Designing a minibinder against RNA pyrophosphohydrolase

The target is RNA pyrophosphohydrolase from Thioalkalivibrio sulfidiphilus. Its site combines a helical surface rich in arginines and aromatic rings with a neighbouring strand and loops.

Target sequence: MIDCDGYRPNVGIILSNQERRLFWAKRIGQQAWQFPQGGIRRDESPLDAMYRELAEETGLGPEHVEVIGKTRDWLRYRLPKHLIRRHSNPVCIGQKQIWFMLRLVGDETCVRLDSVQPAEFDSWRWVDYWRPMREVVFFKRHVYRRALRELAPLLFPEGMPGQQRQPRTRSGA

Starting binder, 79 residues: SLRELLKAGQKASLKAVEDIYQNTFDEMELIVDAYAGRGDHASAKAVRRLEDKFEDFMQLIHDDVYEGFEEMIDEVDRL

The predicted pose of the binder on its target:
């Protein structure tokens, strides 16, 4: 369901544990890490799409998570030219996303990446809050930044720990 | 091999573009915060519009770097 501007409606899931670290998953067969995400179906609310994608991609249900908020408006990213399927009708040029912030309230051993076929992810880990913004594929980066910035106060009402610039990772060579 | 050299160059060039984007965007956000903190919300909004343009521009550069190297790699693969 692609809108008149060429964007596919989509939901994203930012899942935090009790240590306020984020669920970060590796796409099956690739060195590409991302948050769970998926398209919103016709006649499906963003919230319903979020729960469906959560179940499909992580095996978690509503009893395992607490929804603590969502982004206010659509956040859009464009696909790079080489990923656009120009012969599709209609042509999809990108996605528009609503991002949900979830807190894990169940046991993390309930995570199952093989709940449906084909699986989206083949491994996962907890990462620091800002790590995904640096690791995600470049064309999604600004959407991740805007979502993480908008939703951060829900997880860190006292304020983030100091926002010091990360040291360069060059060896001391 | 020549192919491995071009793939390495592509990776390094894309990383450089990504780093320039990240650093410049972070500085623009500090400028937005400074304008907003002084109550100059019109200037803050203007900088945010420039952020959108900057993002579009850097995405085009990133695409071109990727495609330029892919063209050279394709030529190597045809040897």
């Amino acid at each position: 369901m692609i809108d008149c501007d060429g964007y596919r409606p989509n939901v994203g899931i930012i899942l935090s544990n009790q240590e306020r670290r984020l669920f970060w998953a590796k796409r099956i067969g690739q060195q590409a890490w991302q948050f769970p995400q998926g398209g919103i179906r016709r006649d499906e609310s963003p919230l319903d799409a979020m729960y469906r994608e959560l179940a499909e991609e992580t095996g978690l249900g509503p009893e395992h998570v607490e929804v603590i908020g969502k982004t206010r408006d659509w956040l859009r990213y464009r696909l790079p030219k080489h990923l656009i399927r120009r012969h599709s009708n209609p042509v999809c040029i990108g996605q528009k996303q609503i991002w949900f912030m979830l807190r894990l309230v169940g046991d993390e051993t309930c995570v199952r990446l093989d709940s449906v076929q084909p699986a989206e992810f083949d491994s996962w880990r907890w990462v620091d809050y800002w790590r995904p913004m640096r690791e995600v594929v470049f064309f999604k980066r600004h959407v991740y930044r805007r979502a993480l910035r908008e939703l951060a106060p829900l997880l860190f009402p006292e304020g983030m720990p100091g926002q010091q610039r990360q040291p360069r990772t060059r060896s001391g060579a | 091999s020549l192919r491995e050299l071009l793939k390495a160059g592509q990776k390094a060039s894309l990383k450089a573009v990504e780093d320039i984007y990240q650093n410049t965007f972070d500085e623009m956000e500090l400028i937005v915060d400074a304008y907003a903190g002084r109550g100059d919300h019109a200037s803050a909004k203007a900088v945010r519009r420039l952020e959108d343009k900057f993002e579009d521009f850097m995405q085009l550069i990133h695409d071109d770097v990727y495609e330029g190297f892919e063209e050279m790699i394709d030529e190597v693969d045809r040897l």

All structures and changes in binding here come from computation, not measurement. Residues numbered 78 or higher below belong to the target, and the rest to the binder. Each candidate is built on the baseline, the best design so far, and its edits carry forward only if it becomes the new baseline.

Problem: Binder D63 rests against target P80 and hydrogen-bonds to the K81 backbone, while E67 grazes K81 and H82. In the model, do D63P and E67I tighten or loosen the complex?

Solution: They loosen it. No reliable bound arrangement emerges, so contacts cannot explain why. Proline may disrupt the second helix, but neither edit is tested alone.

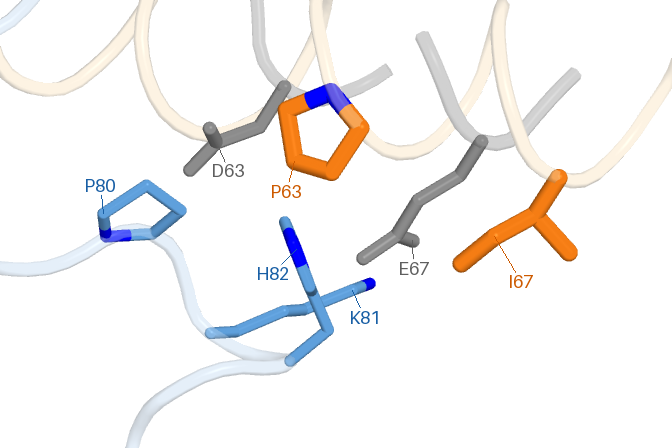
D63P and E67I near target P80, K81 and H82, with old side chains gray, new ones orange and target residues blue. Here and below, any dashes link polar atoms that lie close in one sampled model; some don't hold up in repeat predictions, and the text doesn't count them.

Problem: Binder L60 has no lasting target contact, and Y66 leans on target H82. Does L60Q with Y66A give a stronger binder, a weaker binder or no change?

Solution: Essentially no predicted change. Q60 also stays free and A66 only brushes H82, suggesting that the tyrosine ring contributes little.

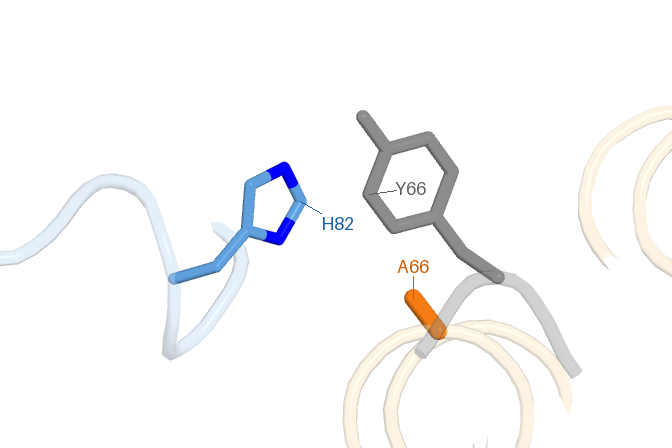
Y66A beside target H82.

Problem: F25, on the binder's first helix, lies against target R145. Does F25A do anything to binding?

Solution: Yes, it greatly strengthens predicted binding and becomes the baseline. A25 still touches R145, while binder Y21 now nestles against H142 and hydrogen-bonds to H142 and R145, although D64 loses its salt bridge with K81. The phenyl ring probably keeps Y21 from settling into place.

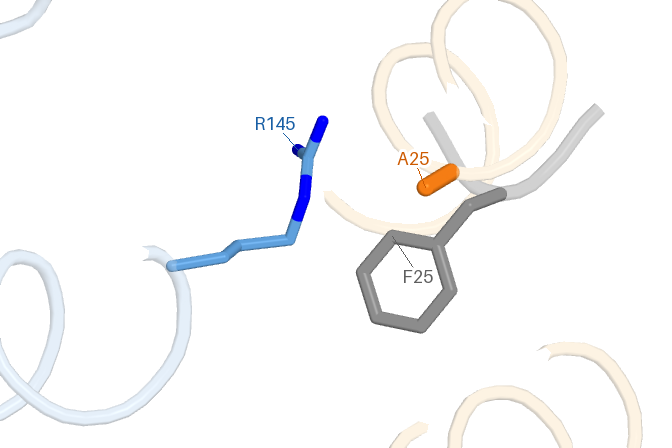
F25A beside target R145.

Problem: Binder Q22 skims target M133, R134, R141 and R145, and A25 touches R145. Do Q22D and A25F tighten or loosen the modelled complex?

Solution: They loosen it greatly. D22 meets R134 and forms a salt bridge with R141, but Y21 loses its hold on H142 and R145. The restored ring is the likely cause, though the effect of Q22D is not isolated.

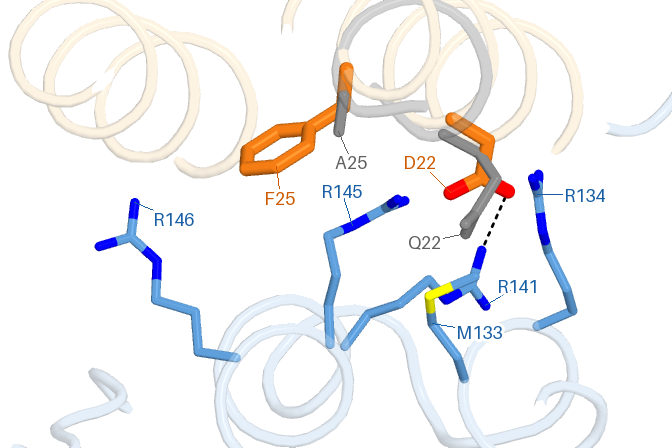
Q22D and A25F among target M133, R134, R141, R145 and R146.

Problem: D52, on the binder's second helix, hydrogen-bonds to target H142 and forms a salt bridge with R146. Where does D52S belong: stronger binder, weaker binder or no change?

Solution: Weaker binder, by prediction. Serine keeps only a hydrogen bond to R146, and H142 also loses its hydrogen bond with Y21 and its contact with E51. Although E55 now pairs with R146, aspartate seems better at organising this patch.

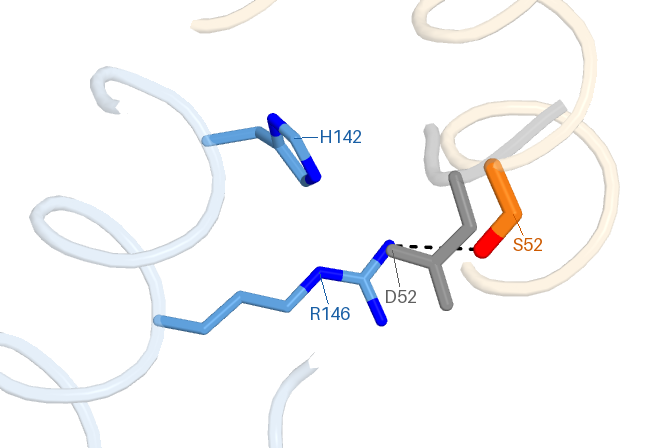
D52S beside target H142 and R146.

Problem: Binder E29 lies against target R145 and R149, forming a salt bridge with the latter. Does E29D affect binding at all?

Solution: Yes, it strengthens computed binding and joins the baseline. D29 forms salt bridges with both arginines and hydrogen-bonds to Q163. The shorter side chain apparently places the same charge more usefully.

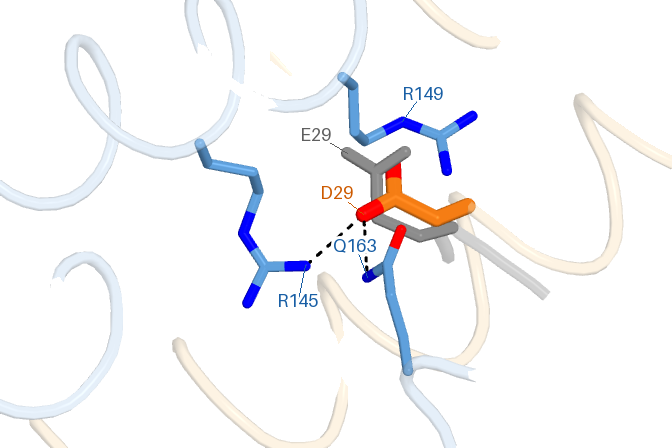
E29D among target R145, R149 and Q163.

Problem: Binder R48 sits near target R146, another positive charge. In the model, does R48E tighten or loosen the complex?

Solution: Neither; it is about the same. E48 gains packing, a salt bridge and a backbone hydrogen bond with R146, so the contacts leave the lack of benefit unexplained.

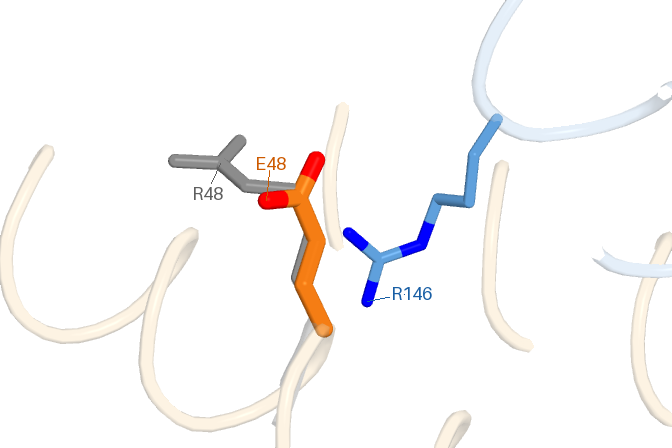
R48E beside target R146.

Problem: Binder N23 has no stable partner in this baseline, and E55 rests on target H142. Does N23L with E55K make a stronger binder, a weaker binder or no change?

Solution: A much weaker predicted binder. L23 grazes R165 and R168, and K55 still meets H142, but Y21 loses its bond to R145, and Q22 and D26 release R134. Lysine plausibly suits this positive surface poorly, though N23L may share the blame.

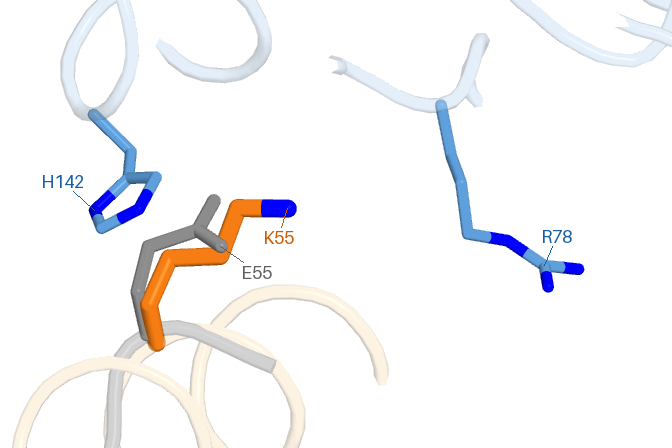
E55K near target R78 and H142.

Problem: Binder A25 sits against target R145. Does A25I do anything to binding?

Solution: Yes, it weakens predicted binding. I25 still touches R145, but Y21 gives up its H142 packing and R145 hydrogen bond and leans on R141. Isoleucine, branched close to the backbone, may crowd this spot.

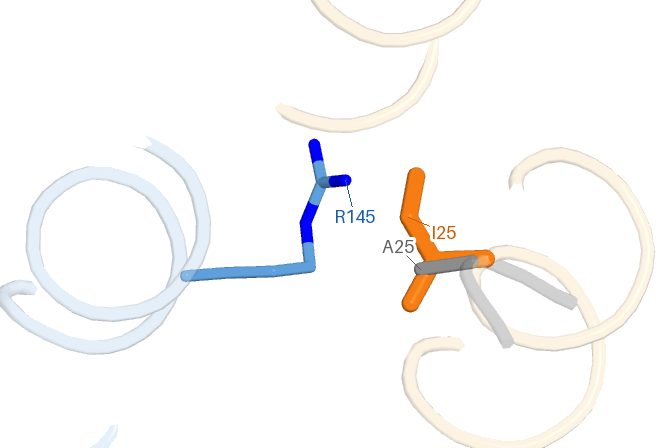
A25I beside target R145.

Problem: Binder D63 touches target P80 and hydrogen-bonds to the K81 backbone. Does D63V tighten or loosen the modelled complex?

Solution: It loosens it greatly. Valine scarcely reaches K81 and the binder shifts, breaking the links from E18 to R141 and from Y21 to H142. A branched, nonpolar side chain seems to seat this end of the interface badly.

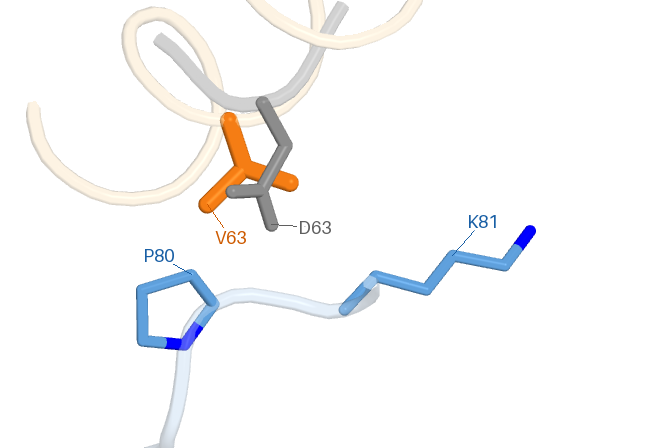
D63V beside target P80 and K81.

Problem: Binder R48 faces target R146, while D63 engages P80 and K81. Which bin fits R48E with D63N: stronger binder, weaker binder or no change?

Solution: No appreciable predicted change. E48 again pairs with R146, and N63 stays against P80 without the K81 hydrogen bond. Since R48E alone is neutral, position 63 probably depends more on a compact polar shape than on charge or that bond.

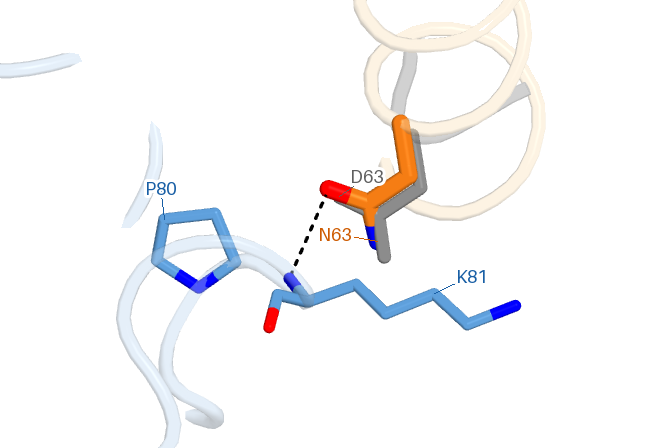
D63N beside target P80 and K81.

Problem: Binder E18 lies on target F138 and forms a salt bridge with R141. Does E18M matter to binding?

Solution: Yes, it greatly weakens computed binding. Methionine keeps the F138 contact but cannot pair with R141, which points to the salt bridge as the important part.

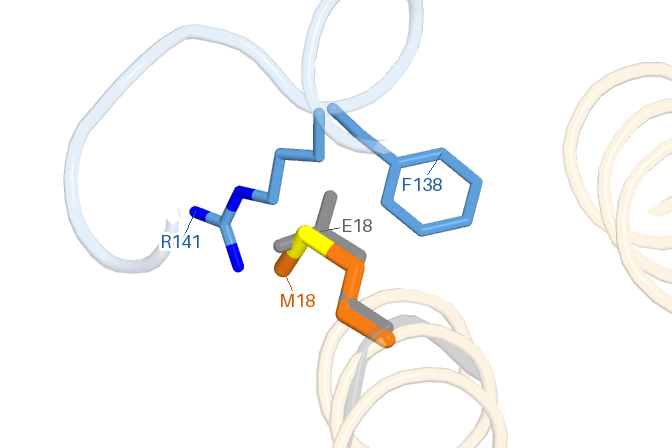
E18M beside target F138 and R141.

Problem: Binder E55 touches target H142, and L60 has no lasting partner. In the model, do E55F and L60D tighten or loosen the complex?

Solution: They tighten it, and both enter the baseline. F55 fits against F138, F139 and H142, while D60 forms a salt bridge with R78, which also gains contacts with D56 and Q59. Aromatic packing and charge pairing may both help, but their shares cannot be separated.

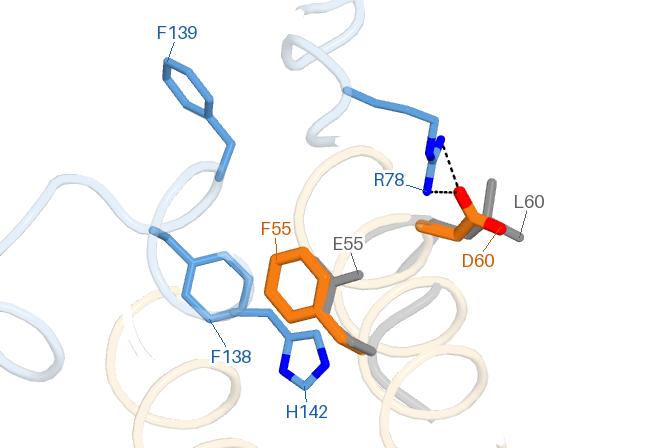
E55F and L60D among target R78, F138, F139 and H142.

Problem: Binder Y21 rests on target F138 and H142 and hydrogen-bonds to H142 and R145, while Y66 meets H82. Does Y21I with Y66M give a stronger binder, a weaker binder or no change?

Solution: Weaker binder, in the model. I21 retains only F138, and M66 just brushes H82. Given the earlier tolerance of alanine at 66, losing the ring and hydroxyl of Y21 is the likelier cause.

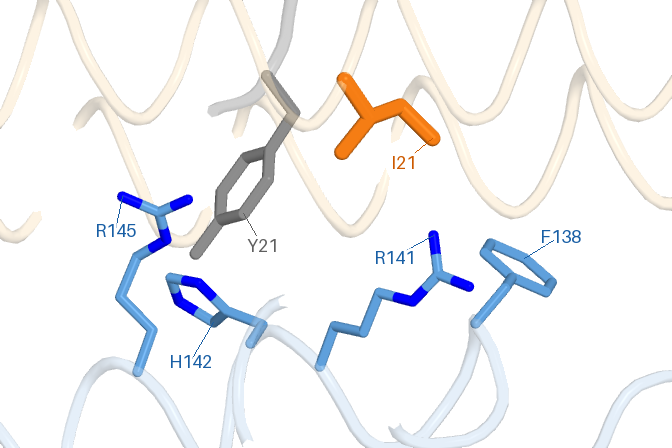
Y21I among target F138, R141, H142 and R145.

Problem: Binder A25 touches target R145, and D60 pairs with R78. Do A25L and D60N do anything to binding?

Solution: Not really, the pair is predicted to be neutral. N60 hydrogen-bonds to R78. L25 lies against R145 and adds a backbone hydrogen bond to it, perhaps offsetting the one Y21 loses. Unlike phenylalanine or isoleucine, leucine leaves Y21 packed against H142, so shape seems to matter as well as size.

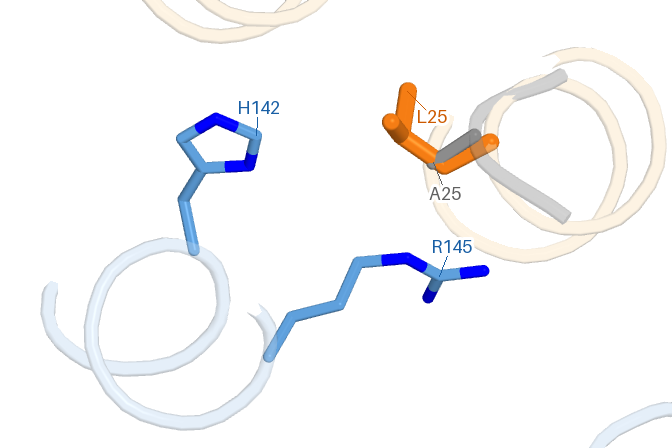
A25L near target H142 and R145.

Problem: Binder A8 makes no regular target contact, and E51 leans on target H142. Do A8E and E51Q tighten or loosen the complex?

Solution: Neither; the modelled complex holds about as well. E8 remains unengaged and Q51 keeps the H142 contact, which apparently needs no charge.

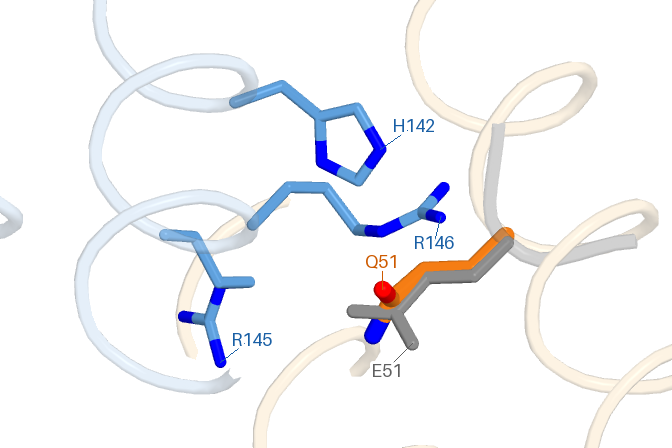
E51Q near target H142, R145 and R146.

Problem: Binder E27 has no stable partner, and Y66 rests on target H82. Where does E27W with Y66H belong: stronger binder, weaker binder or no change?

Solution: No real change is predicted. W27 finds no partner either, and H66 stays against H82, so one ring seems to stand in for the other.

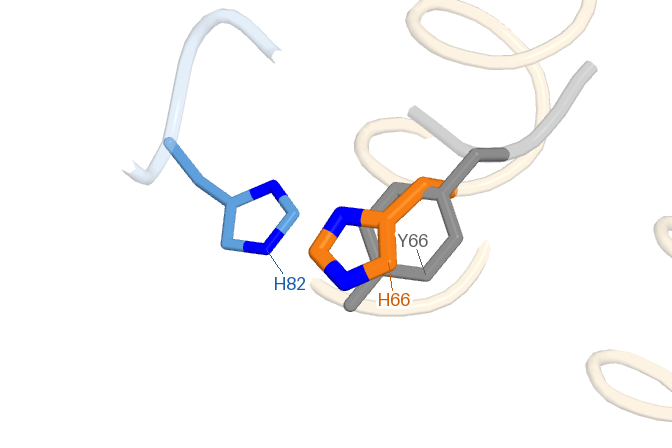
Y66H beside target H82.

Problem: In this baseline, binder N23 hydrogen-bonds to target R165, and Y66 touches H82. Do N23Q and Y66L affect binding at all?

Solution: Not really, computed binding is about the same. Q23 loses R165 and L66 only grazes H82, while D63 regains its bond to the K81 backbone. Both original contacts appear dispensable.

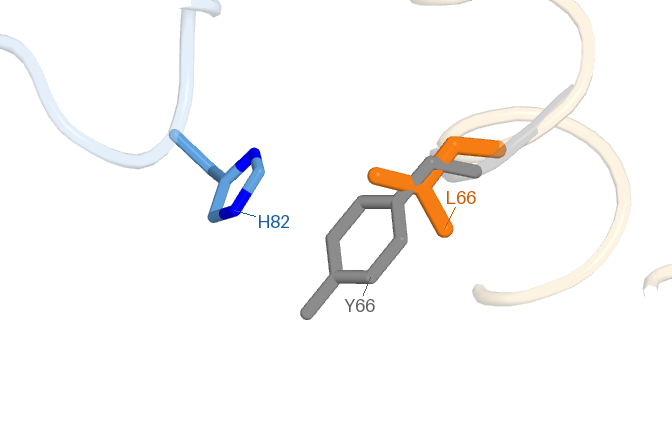
Y66L beside target H82.

The best design carries F25A, E29D, E55F and L60D, and is predicted to bind far better than the start.

Final sequence: SLRELLKAGQKASLKAVEDIYQNTADEMDLIVDAYAGRGDHASAKAVRRLEDKFFDFMQDIHDDVYEGFEEMIDEVDRL

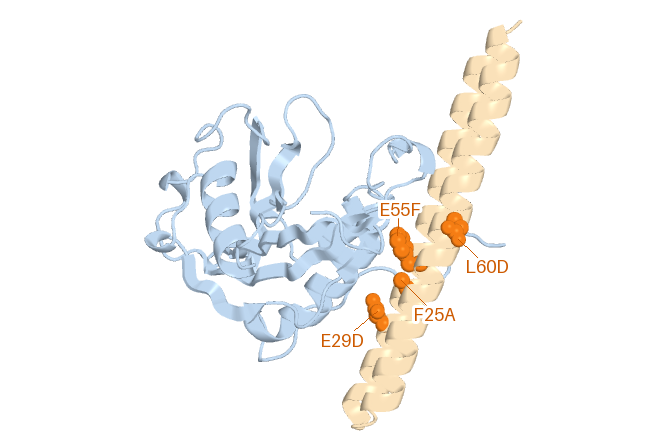
The final complex, with the target pale blue, the binder pale orange and side chains that differ from the start as orange spheres.

The predictions favor acidic side chains placed precisely against the target's arginines: binder E18 at R141, D29 at R145 and R149, and D52 at R146 and H142. They also favor tyrosine at 21, with room to reach H142 left by alanine at 25, or by leucine in the pairing tested. Phenylalanine at 55 against the aromatic patch and aspartate at 60 against R78 are favored together. Position 63 suits aspartate or asparagine beside P80, whereas 48 and 66 tolerate change.

The predictions argue against phenylalanine or isoleucine at 25, valine at 63, methionine at 18 and serine at 52. On the less certain evidence of paired edits, they also disfavor proline at 63, lysine at 55 and isoleucine at 21.